Q: A phenylalanine sits exposed on a helix of this target, a DUF1801 domain-containing protein from Flavobacteriia. Its sequence is: MNPVEEYIERKPPEERPLWHHLRFLILESGEGITEGIKYGLPFFMHHKKIWIYLNPIKGGVDVSFMDGVQFEGVQHLLRVDGRKRVGSYRVHSVESIVHEELELLIEAAHEFKRNKS

The starting nanobody, numbered sequentially rather than by an antibody scheme, is: QVQLQESGGGLVQAGGSLRLSCAASGRTDSTHRMGWFRQAPGTEREFVAAIGVYFGRTYYADSVKGRFTISIDKAKNTVYLQMNSLKPEDTAVYYCAAEVYGGGGFEPDYWGQGTQVTVSS

The predicted pose of the binder on its target:
């Protein structure tokens, strides 16, 4: 069984839809994306480099972008909380996600990786 | 609950074109892929094409690559299948389908009622 899938299946049943939704949204966003468990959390790598991770919070999940502070035009959507590099987008349910914002952030994350390579 | 309504089927000569539409309604925000299957009499339903709802990645059966194009209008929650260079073997009932969560193969959770496509020689 896939370790990220195992991680999510250990969550209470009512939480699993949000975790799987975010997981597949990230995986389906482009090519060269892989998933794994790092530091006890679901991580997504873009061409083998750490890119995005999912962090549980009370009542939801933070979608954490490793380089989110550097995203042009969309960094205002992110919580930084004193971190120098990571920016996070907080979501509480599939139904409450503003998908336009999350899609823009994921696209910015792709753009960031393209510009660094 | 996701409801799917197909349209655009009909009779066309070999070599011709048709465009199928599938309008989705209901709880569509959880849907990650939409696509098309087809079934000719006496055969099993077979995959034709799929598209990722959020980022637009496309997937095609080998038998239709280069001839069919799938697309999505997110504002209308509508998926299109442009079918070009049609052959008599493309004759089938075409079903729209939607998958709530992604994964490996396209494994739909919701189905439309189907629309007949008939390609005459």
């Amino acid at each position: 069984m896939n370790p990220v899938e195992e991680y999510i299946e250990r969550k209470p049943p009512e939480e699993r839809p949000l975790w799987h939704h975010l997981r597949f949204l990230i995986l389906e966003s482009g090519e060269g994306i892989t998933e794994g468990i790092k530091y006890g959390l679901p991580f997504f790598m873009h061409h083998k480099k750490i890119w995005i991770y999912l962090n549980p919070i009370k009542g939801g999940v933070d979608v954490s972008f490793m380089d989110g502070v550097q995203f042009e035009g969309v960094q205002h959507l992110l919580r930084v909380d004193g971190r120098k590099r990571v920016g996070s987008y907080r979501v509480h349910s599939v139904e409450s996600i503003v998908h336009e914002e999350l899609e823009l952030l994921i696209e910015a994350a792709h753009e960031f990786k393209r510009n660094k390579s | 609950q996701v409801q799917l309504q197909e349209s655009g089927g009909g009779l066309v000569q070999a070599g011709g074109s048709l465009r199928l539409s599938c309008a989705a309604s209901g709880r569509t925000d959880s849907t990650h892929r939409m696509g098309w299957f087809r079934q000719a009499p006496g055969t099993e339903r077979e995959f034709v094409a799929a598209i990722g709802v959020y980022f637009g990645r496309t997937y095609y059966a080998d038998s239709v690559k280069g001839r069919f194009t799938i697309s999505i209008d997110k504002a209308k929650n509508t998926v299109y299948l442009q079918m070009n260079s049609l052959k008599p073997e493309d004759t089938a009932v075409y079903y729209c389908a939607a998958e709530v969560y992604g994964g490996g193969g396209f494994e739909p959770d919701y189905w439309g009622q189907g629309t007949q496509v008939t390609v005459s020689s």

What kind of evidence do we have?

A: All structures and binding effects here come from computation, not experiment. Swaps are always in the binder, and the partners they touch are the target's.

Q: What does Arg57Asp + Tyr101Arg do? Arg57, in CDR2, hydrogen-bonds to the target's Gly30 backbone, and Tyr101, in CDR3, rests on Pro17, His20 and Phe24.

A: The modelled interface deteriorates sharply, with no reliable placement of the binder. Asp57 may be repelled by the target's Glu28 and Glu31, but either swap could be responsible.

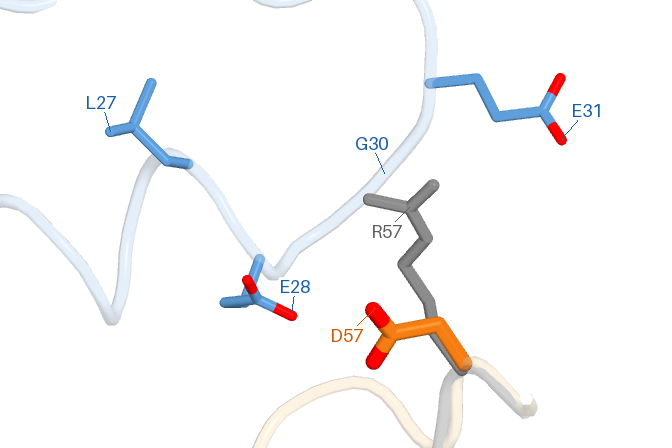
Arg57Asp, overlaid on the earlier pose, near target Glu28, Gly30 and Glu31, with the old side chain gray, the new orange and the target blue. Each close-up shows one of several predicted models, with close polar atoms joined by dashes; some don't hold up in repeat predictions, and the text doesn't count them.

Q: And Asp29Gln + His32Leu, in CDR1? Asp29 grazes target His21, Val94, Glu95 and His99. His32 hydrogen-bonds to His21 and lies against Phe24 and Leu25.

A: The modelled interface improves, making this the baseline. Leu32 covers the same three residues, and Gln29 makes a backbone hydrogen bond with His99. Leucine probably suits this greasy patch, while glutamine removes a negative charge near Glu95.

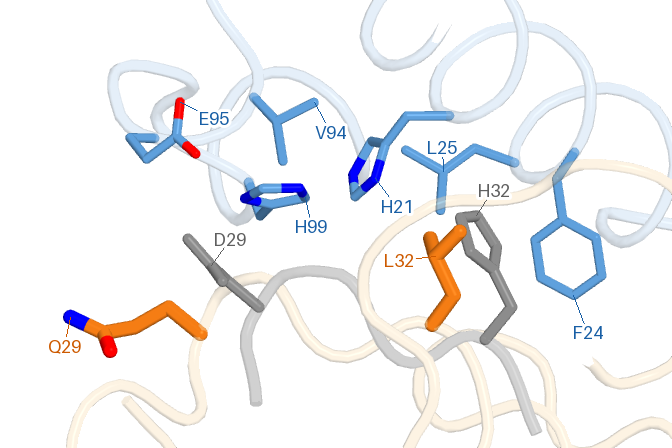
Asp29Gln + His32Leu beside target His21, Phe24, Leu25 and His99.

Q: What about Tyr101Thr? The tyrosine now lies on target Pro17 and Val94 and hydrogen-bonds to Glu95.

A: The modelled interface improves greatly, and the swap is kept. Thr101 only brushes His20, but the binder's Gln29 trades its His99 bond for bonds to the Val94 and Glu95 backbone. The bulky ring probably stood in its way.

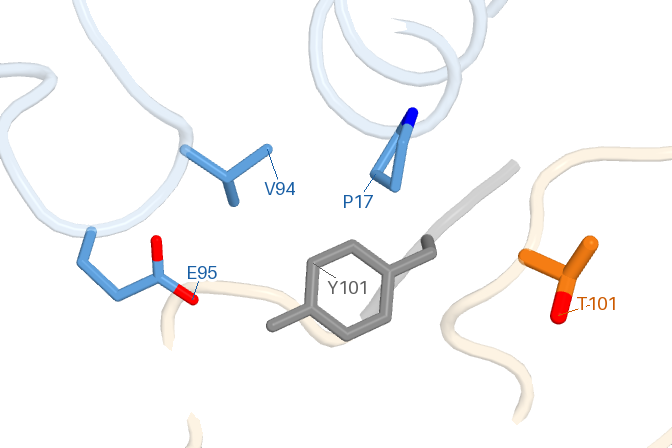
Tyr101Thr with target Pro17, Val94 and Glu95.

Q: Next is Tyr59Val + Thr101Asp. Tyr59, in CDR2, hydrogen-bonds to target Glu28, while Thr101 skims His20.

A: There is a large deterioration in the modelled interface. Neither newcomer keeps a steady contact. The lost bond or the extra acid facing an acidic surface could explain it.

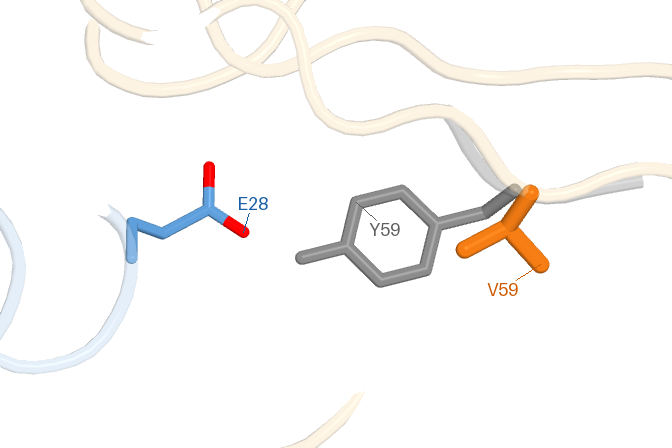
Tyr59Val with target Glu28.

Q: How does Arg33Glu + Arg57Tyr fare? Arg33, in CDR1, leans on target Phe24. Arg57 touches Glu28 and forms a salt bridge with Glu31.

A: The modelled interface deteriorates severely, and no trustworthy pose emerges. Removing two positive charges and adding a negative one probably clashes with those glutamates.

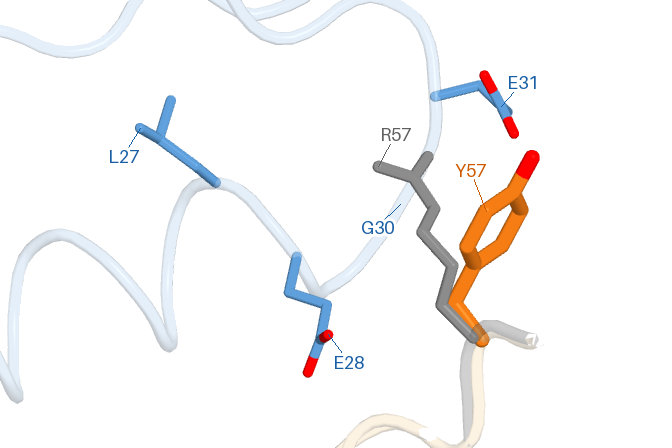
Arg57Tyr, overlaid on the earlier pose, near target Glu28 and Glu31.

Q: And Tyr54Leu + Gly102Leu? Tyr54, in CDR2, lies on target Leu25, His99 and Glu103, hydrogen-bonding to His99. Gly102, in CDR3, hardly reaches Phe24.

A: The modelled interface deteriorates markedly. Leu102 gains His20 and Phe24, but Leu54 loses His99, and the binder's Gln29 loosens. Tyrosine's reach and hydroxyl may matter, though the swaps are not separated.

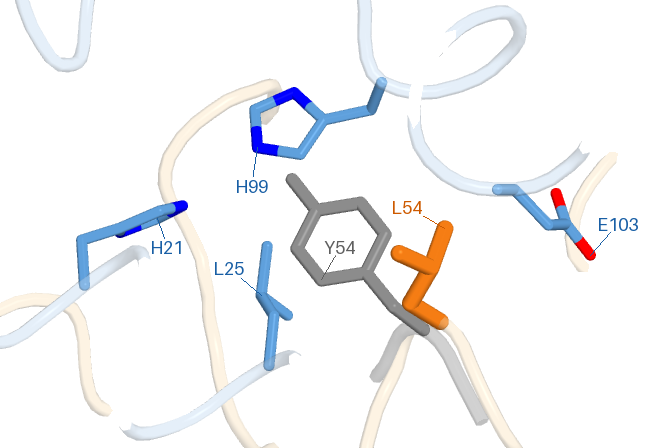
Tyr54Leu with target Leu25, His99 and Glu103.

Q: What of Ser30Tyr + Phe55Asn? Ser30, in CDR1, grazes target His21 and Val94. Phe55, in CDR2, nestles among Leu25, Glu28, Ser29, Glu103 and Ile106.

A: Here the modelled interface deteriorates steeply. Asn55 offers just a hydrogen bond to the Glu28 backbone, probably a poor exchange for a buried ring. Tyr30 reaches Pro17, Val94 and Glu95, perhaps displacing the binder's Gln29, which loses its backbone bonds.

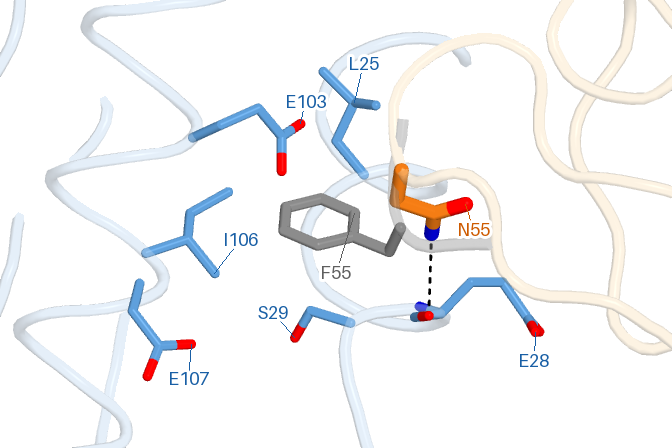
Phe55Asn with target Leu25, Glu28, Ser29 and Ile106.

Q: Does Gly103Arg matter? This CDR3 glycine has no lasting target contact.

A: The modelled interface is essentially unchanged, so the baseline stays. Arg103 forms a salt bridge with Glu9 and touches His20, but exposed ion pairs often gain little over contact with water.

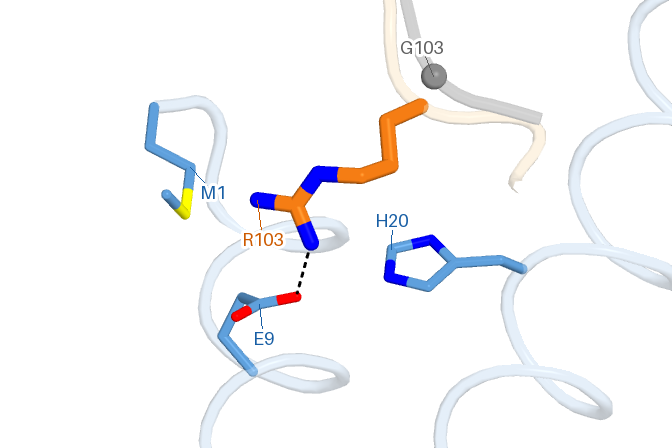
Gly103Arg with target Glu9 and His20.

Q: And Tyr54Pro + Phe55Trp? Both old rings touch target Leu25 and Glu103, with Tyr54 also holding His99 and Phe55 Ile106.

A: The modelled interface deteriorates. Trp55 keeps the old contacts, adds Glu107 and bonds to the Leu25 backbone. Pro54 touches only Phe24 and Leu25, and the binder's Gln29 loses its backbone bonds. Letting go of His99 may again be costly.

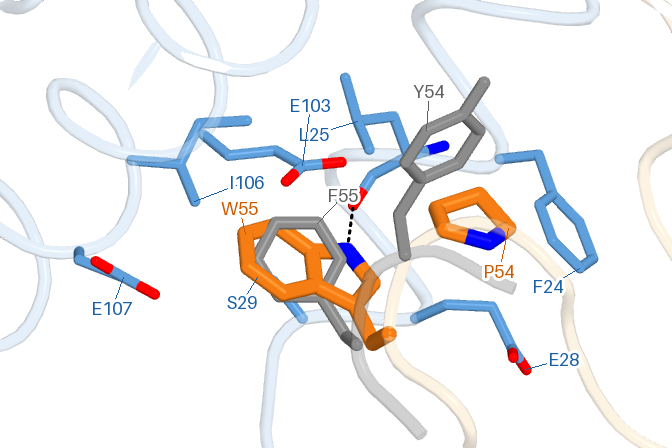
Tyr54Pro + Phe55Trp with target Phe24, Leu25, Glu103 and Ile106.

Q: What happens with Arg27Asn + Arg33Leu? Arg27, in CDR1, pairs with target Glu95, and Arg33 rests on Phe24.

A: This step makes the modelled interface deteriorate. Leu33 still covers Phe24, but Asn27 loses the salt bridge. Shedding positive charge is a plausible cause.

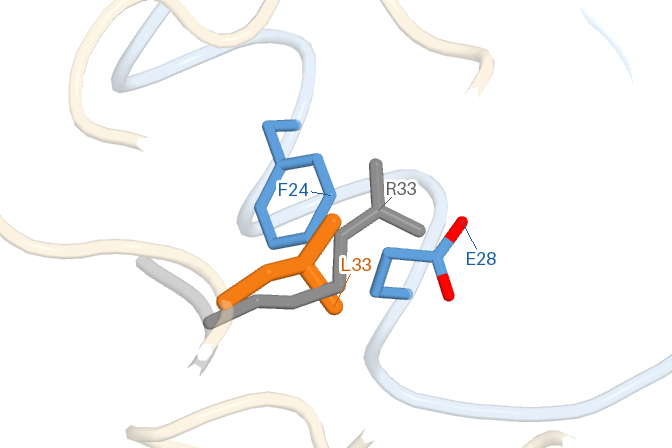
Arg33Leu with target Phe24 and Glu28.

Q: And Gly52Arg? This CDR2 glycine just grazes target Glu28.

A: The modelled interface deteriorates heavily. Arg52 bonds to the Glu28 backbone, and the binder's Arg33 leaves Phe24 to pair with Glu28, while its Tyr59 loses that partner. There seems to be too little room for a long side chain.

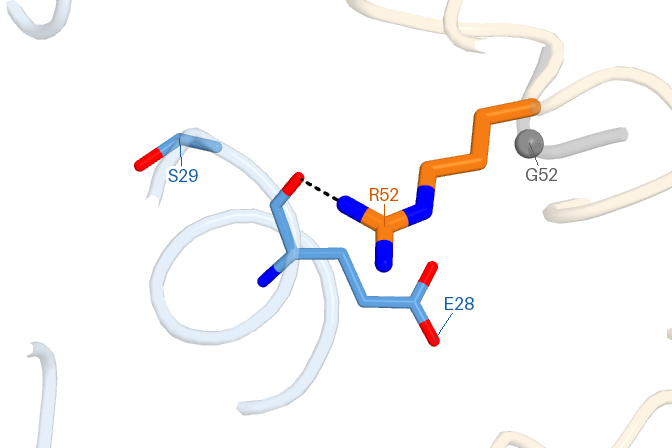
Gly52Arg with target Glu28 and Ser29.

Q: What about Gln29Ser + Gly102Thr? Gln29 bonds to the target's Val94 and Glu95 backbone and touches His99, while Gly102 skims Phe24.

A: A plain deterioration of the modelled interface follows. Thr102 settles against His20 and Phe24, but the binder's Ser29 scarcely meets His99. Serine is probably too short to make glutamine's bonds.

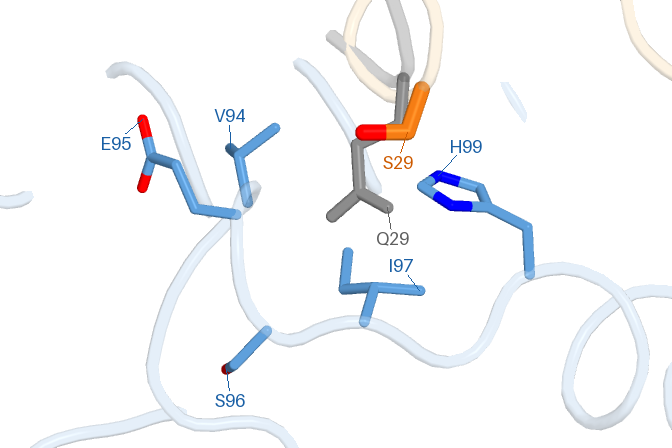
Gln29Ser with target Val94, Glu95 and His99.

Q: And Arg33Tyr + Gly102Arg? Both old residues meet target Phe24, Gly102 only lightly.

A: The modelled interface deteriorates greatly. Tyr33 leaves Phe24 to hydrogen-bond with Glu28, and Arg102 only brushes Phe24. Uncovering that ring may hurt, or the binder may need glycine's flexibility at 102.

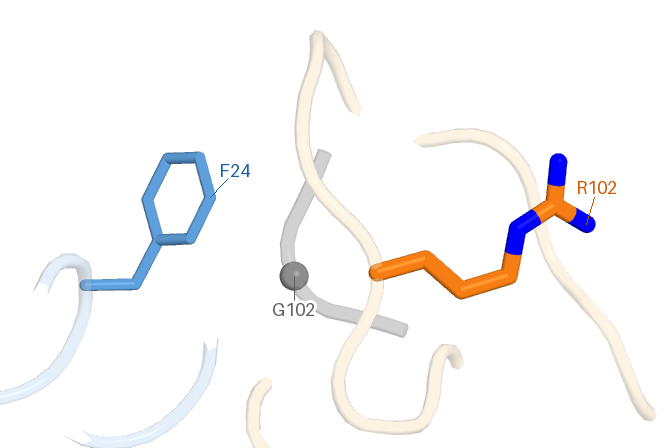
Gly102Arg with target Phe24.

Q: What does Thr31Ile + Glu99Asp bring? Thr31, in CDR1, has no steady partner, and Glu99, in CDR3, grazes target Phe24.

A: The modelled interface improves, and both swaps join the baseline. Neither new residue holds a steady target contact, so the contacts do not explain the gain.

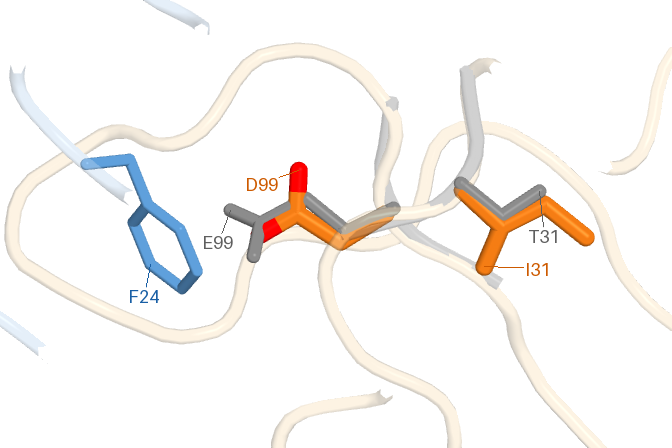
Thr31Ile + Glu99Asp with target Phe24.

Q: And Phe55Trp + Arg57Met? Phe55 sits between target Leu25 and Ile106, and Arg57 now just lies against Glu28.

A: The modelled interface holds about level, so neither is kept. Trp55 bonds to the Leu25 backbone and retains most of the packing, while Met57 still touches Glu28. This suggests proline was the trouble in the earlier tryptophan step.

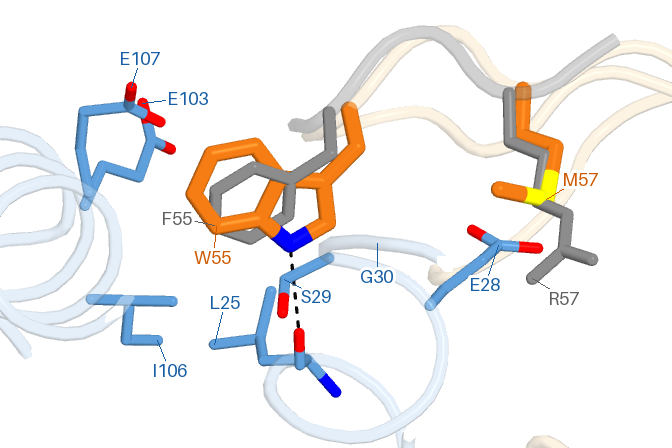
Phe55Trp + Arg57Met with target Leu25, Glu28 and Ile106.

Q: How about Gln29Asn + Leu32Gly? Gln29 now bonds to target His99 and the backbone of Val94, Glu95 and Ile97. Leu32 covers His21, Phe24 and Leu25.

A: The modelled interface deteriorates sharply. Asn29 merely grazes His21, Val94 and Glu95, and Gly32 hardly meets Phe24. The shorter amide probably cannot reach, and glycine leaves the patch bare.

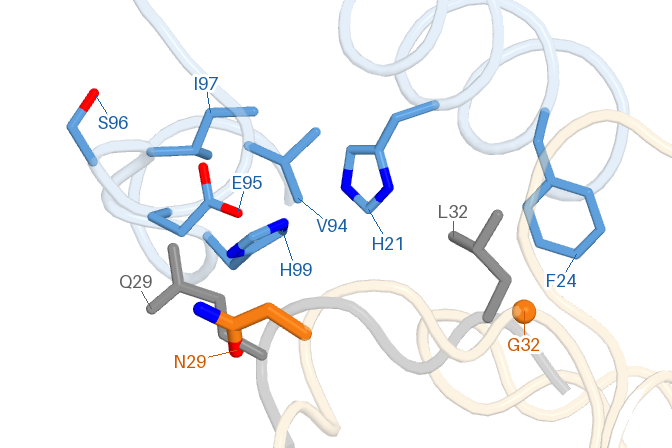
Gln29Asn + Leu32Gly with target Phe24, Val94, Glu95 and Ile97.

Q: And Leu32His + Arg33Ala? Both old side chains press on target Phe24, Leu32 also on His21 and Leu25.

A: The modelled interface deteriorates drastically, leaving no dependable pose. Histidine had a pose in the starting design, so losing Arg33, alone or in combination, is the likelier cause.

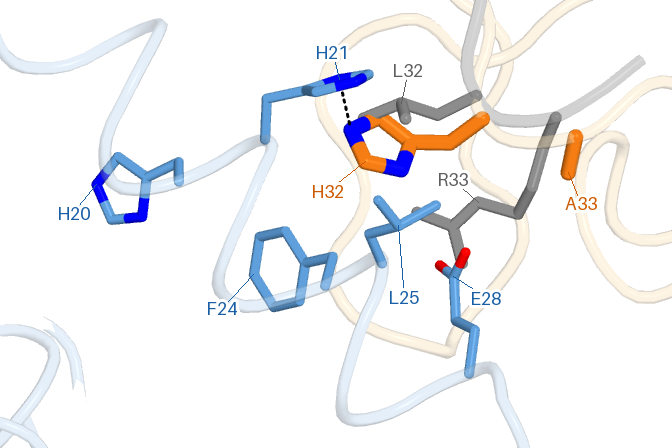
Leu32His + Arg33Ala near target His21, Phe24 and Leu25.

Q: What about Leu32Val + Arg33Thr, at the same two contacts with target Phe24?

A: Again the modelled interface deteriorates greatly. Val32 keeps His21 and Phe24 but misses Leu25, and Thr33 only skims Phe24. Both look too short.

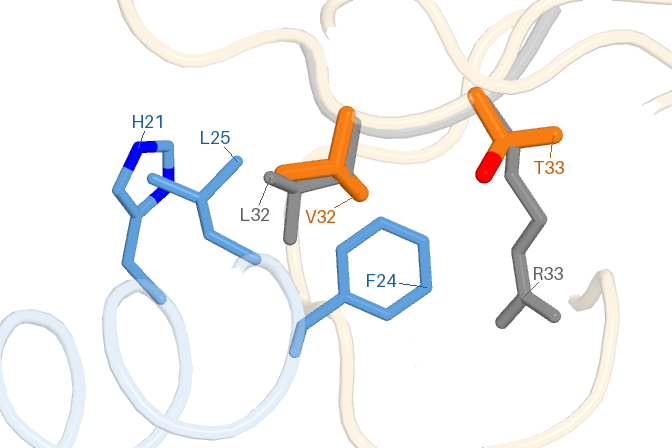
Leu32Val + Arg33Thr with target His21, Phe24 and Leu25.

Q: And Ser30Thr + Tyr59Gly? Ser30 brushes target His21 and Val94, and Tyr59 hydrogen-bonds to Glu28.

A: The modelled interface barely changes, and the baseline stands. Thr30 rests on Val94, while Gly59 loses Glu28. Unless these effects cancel, that bond is dispensable, which casts suspicion on Thr101Asp in the earlier step.

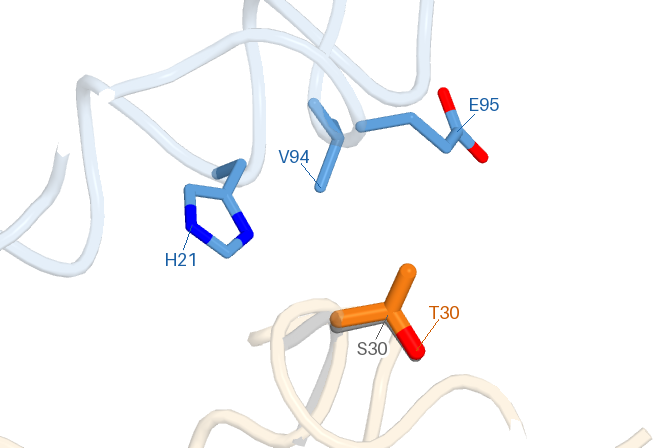
Ser30Thr with target His21, Val94 and Glu95.

Q: Which design comes out best?

A: The one carrying Asp29Gln + Thr31Ile + His32Leu + Glu99Asp + Tyr101Thr, whose modelled interface is confidently placed and greatly improved over the start: QVQLQESGGGLVQAGGSLRLSCAASGRTQSILRMGWFRQAPGTEREFVAAIGVYFGRTYYADSVKGRFTISIDKAKNTVYLQMNSLKPEDTAVYYCAADVTGGGGFEPDYWGQGTQVTVSS

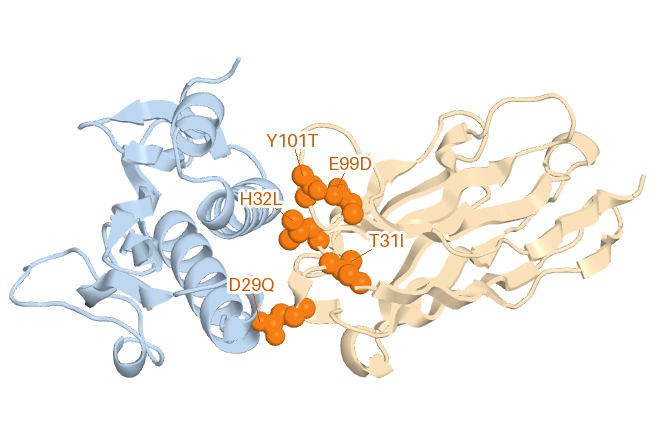
The final complex, target pale blue and binder pale orange, with changed side chains as orange spheres.

Q: What does this target want from a binder?

A: The predictions favor nonpolar cover for its His21, Phe24 and Leu25, from leucine at binder position 32 and a long side chain such as arginine at 33. They favor glutamine at 29, long enough to bond with the backbone of the target's Val94, Glu95 and Ile97, and a small, uncharged threonine at 101. Tyrosine at 54 holds the target's His99, and phenylalanine or tryptophan at 55 fits beside its Leu25 and Ile106.

Binder positions 57, 59 and 103 look more forgiving. The predictions disfavor shortening 29, 32 or 33, adding bulk at 30, 52 or 102, and placing new acids near the target's glutamates, though most of that evidence comes from paired swaps.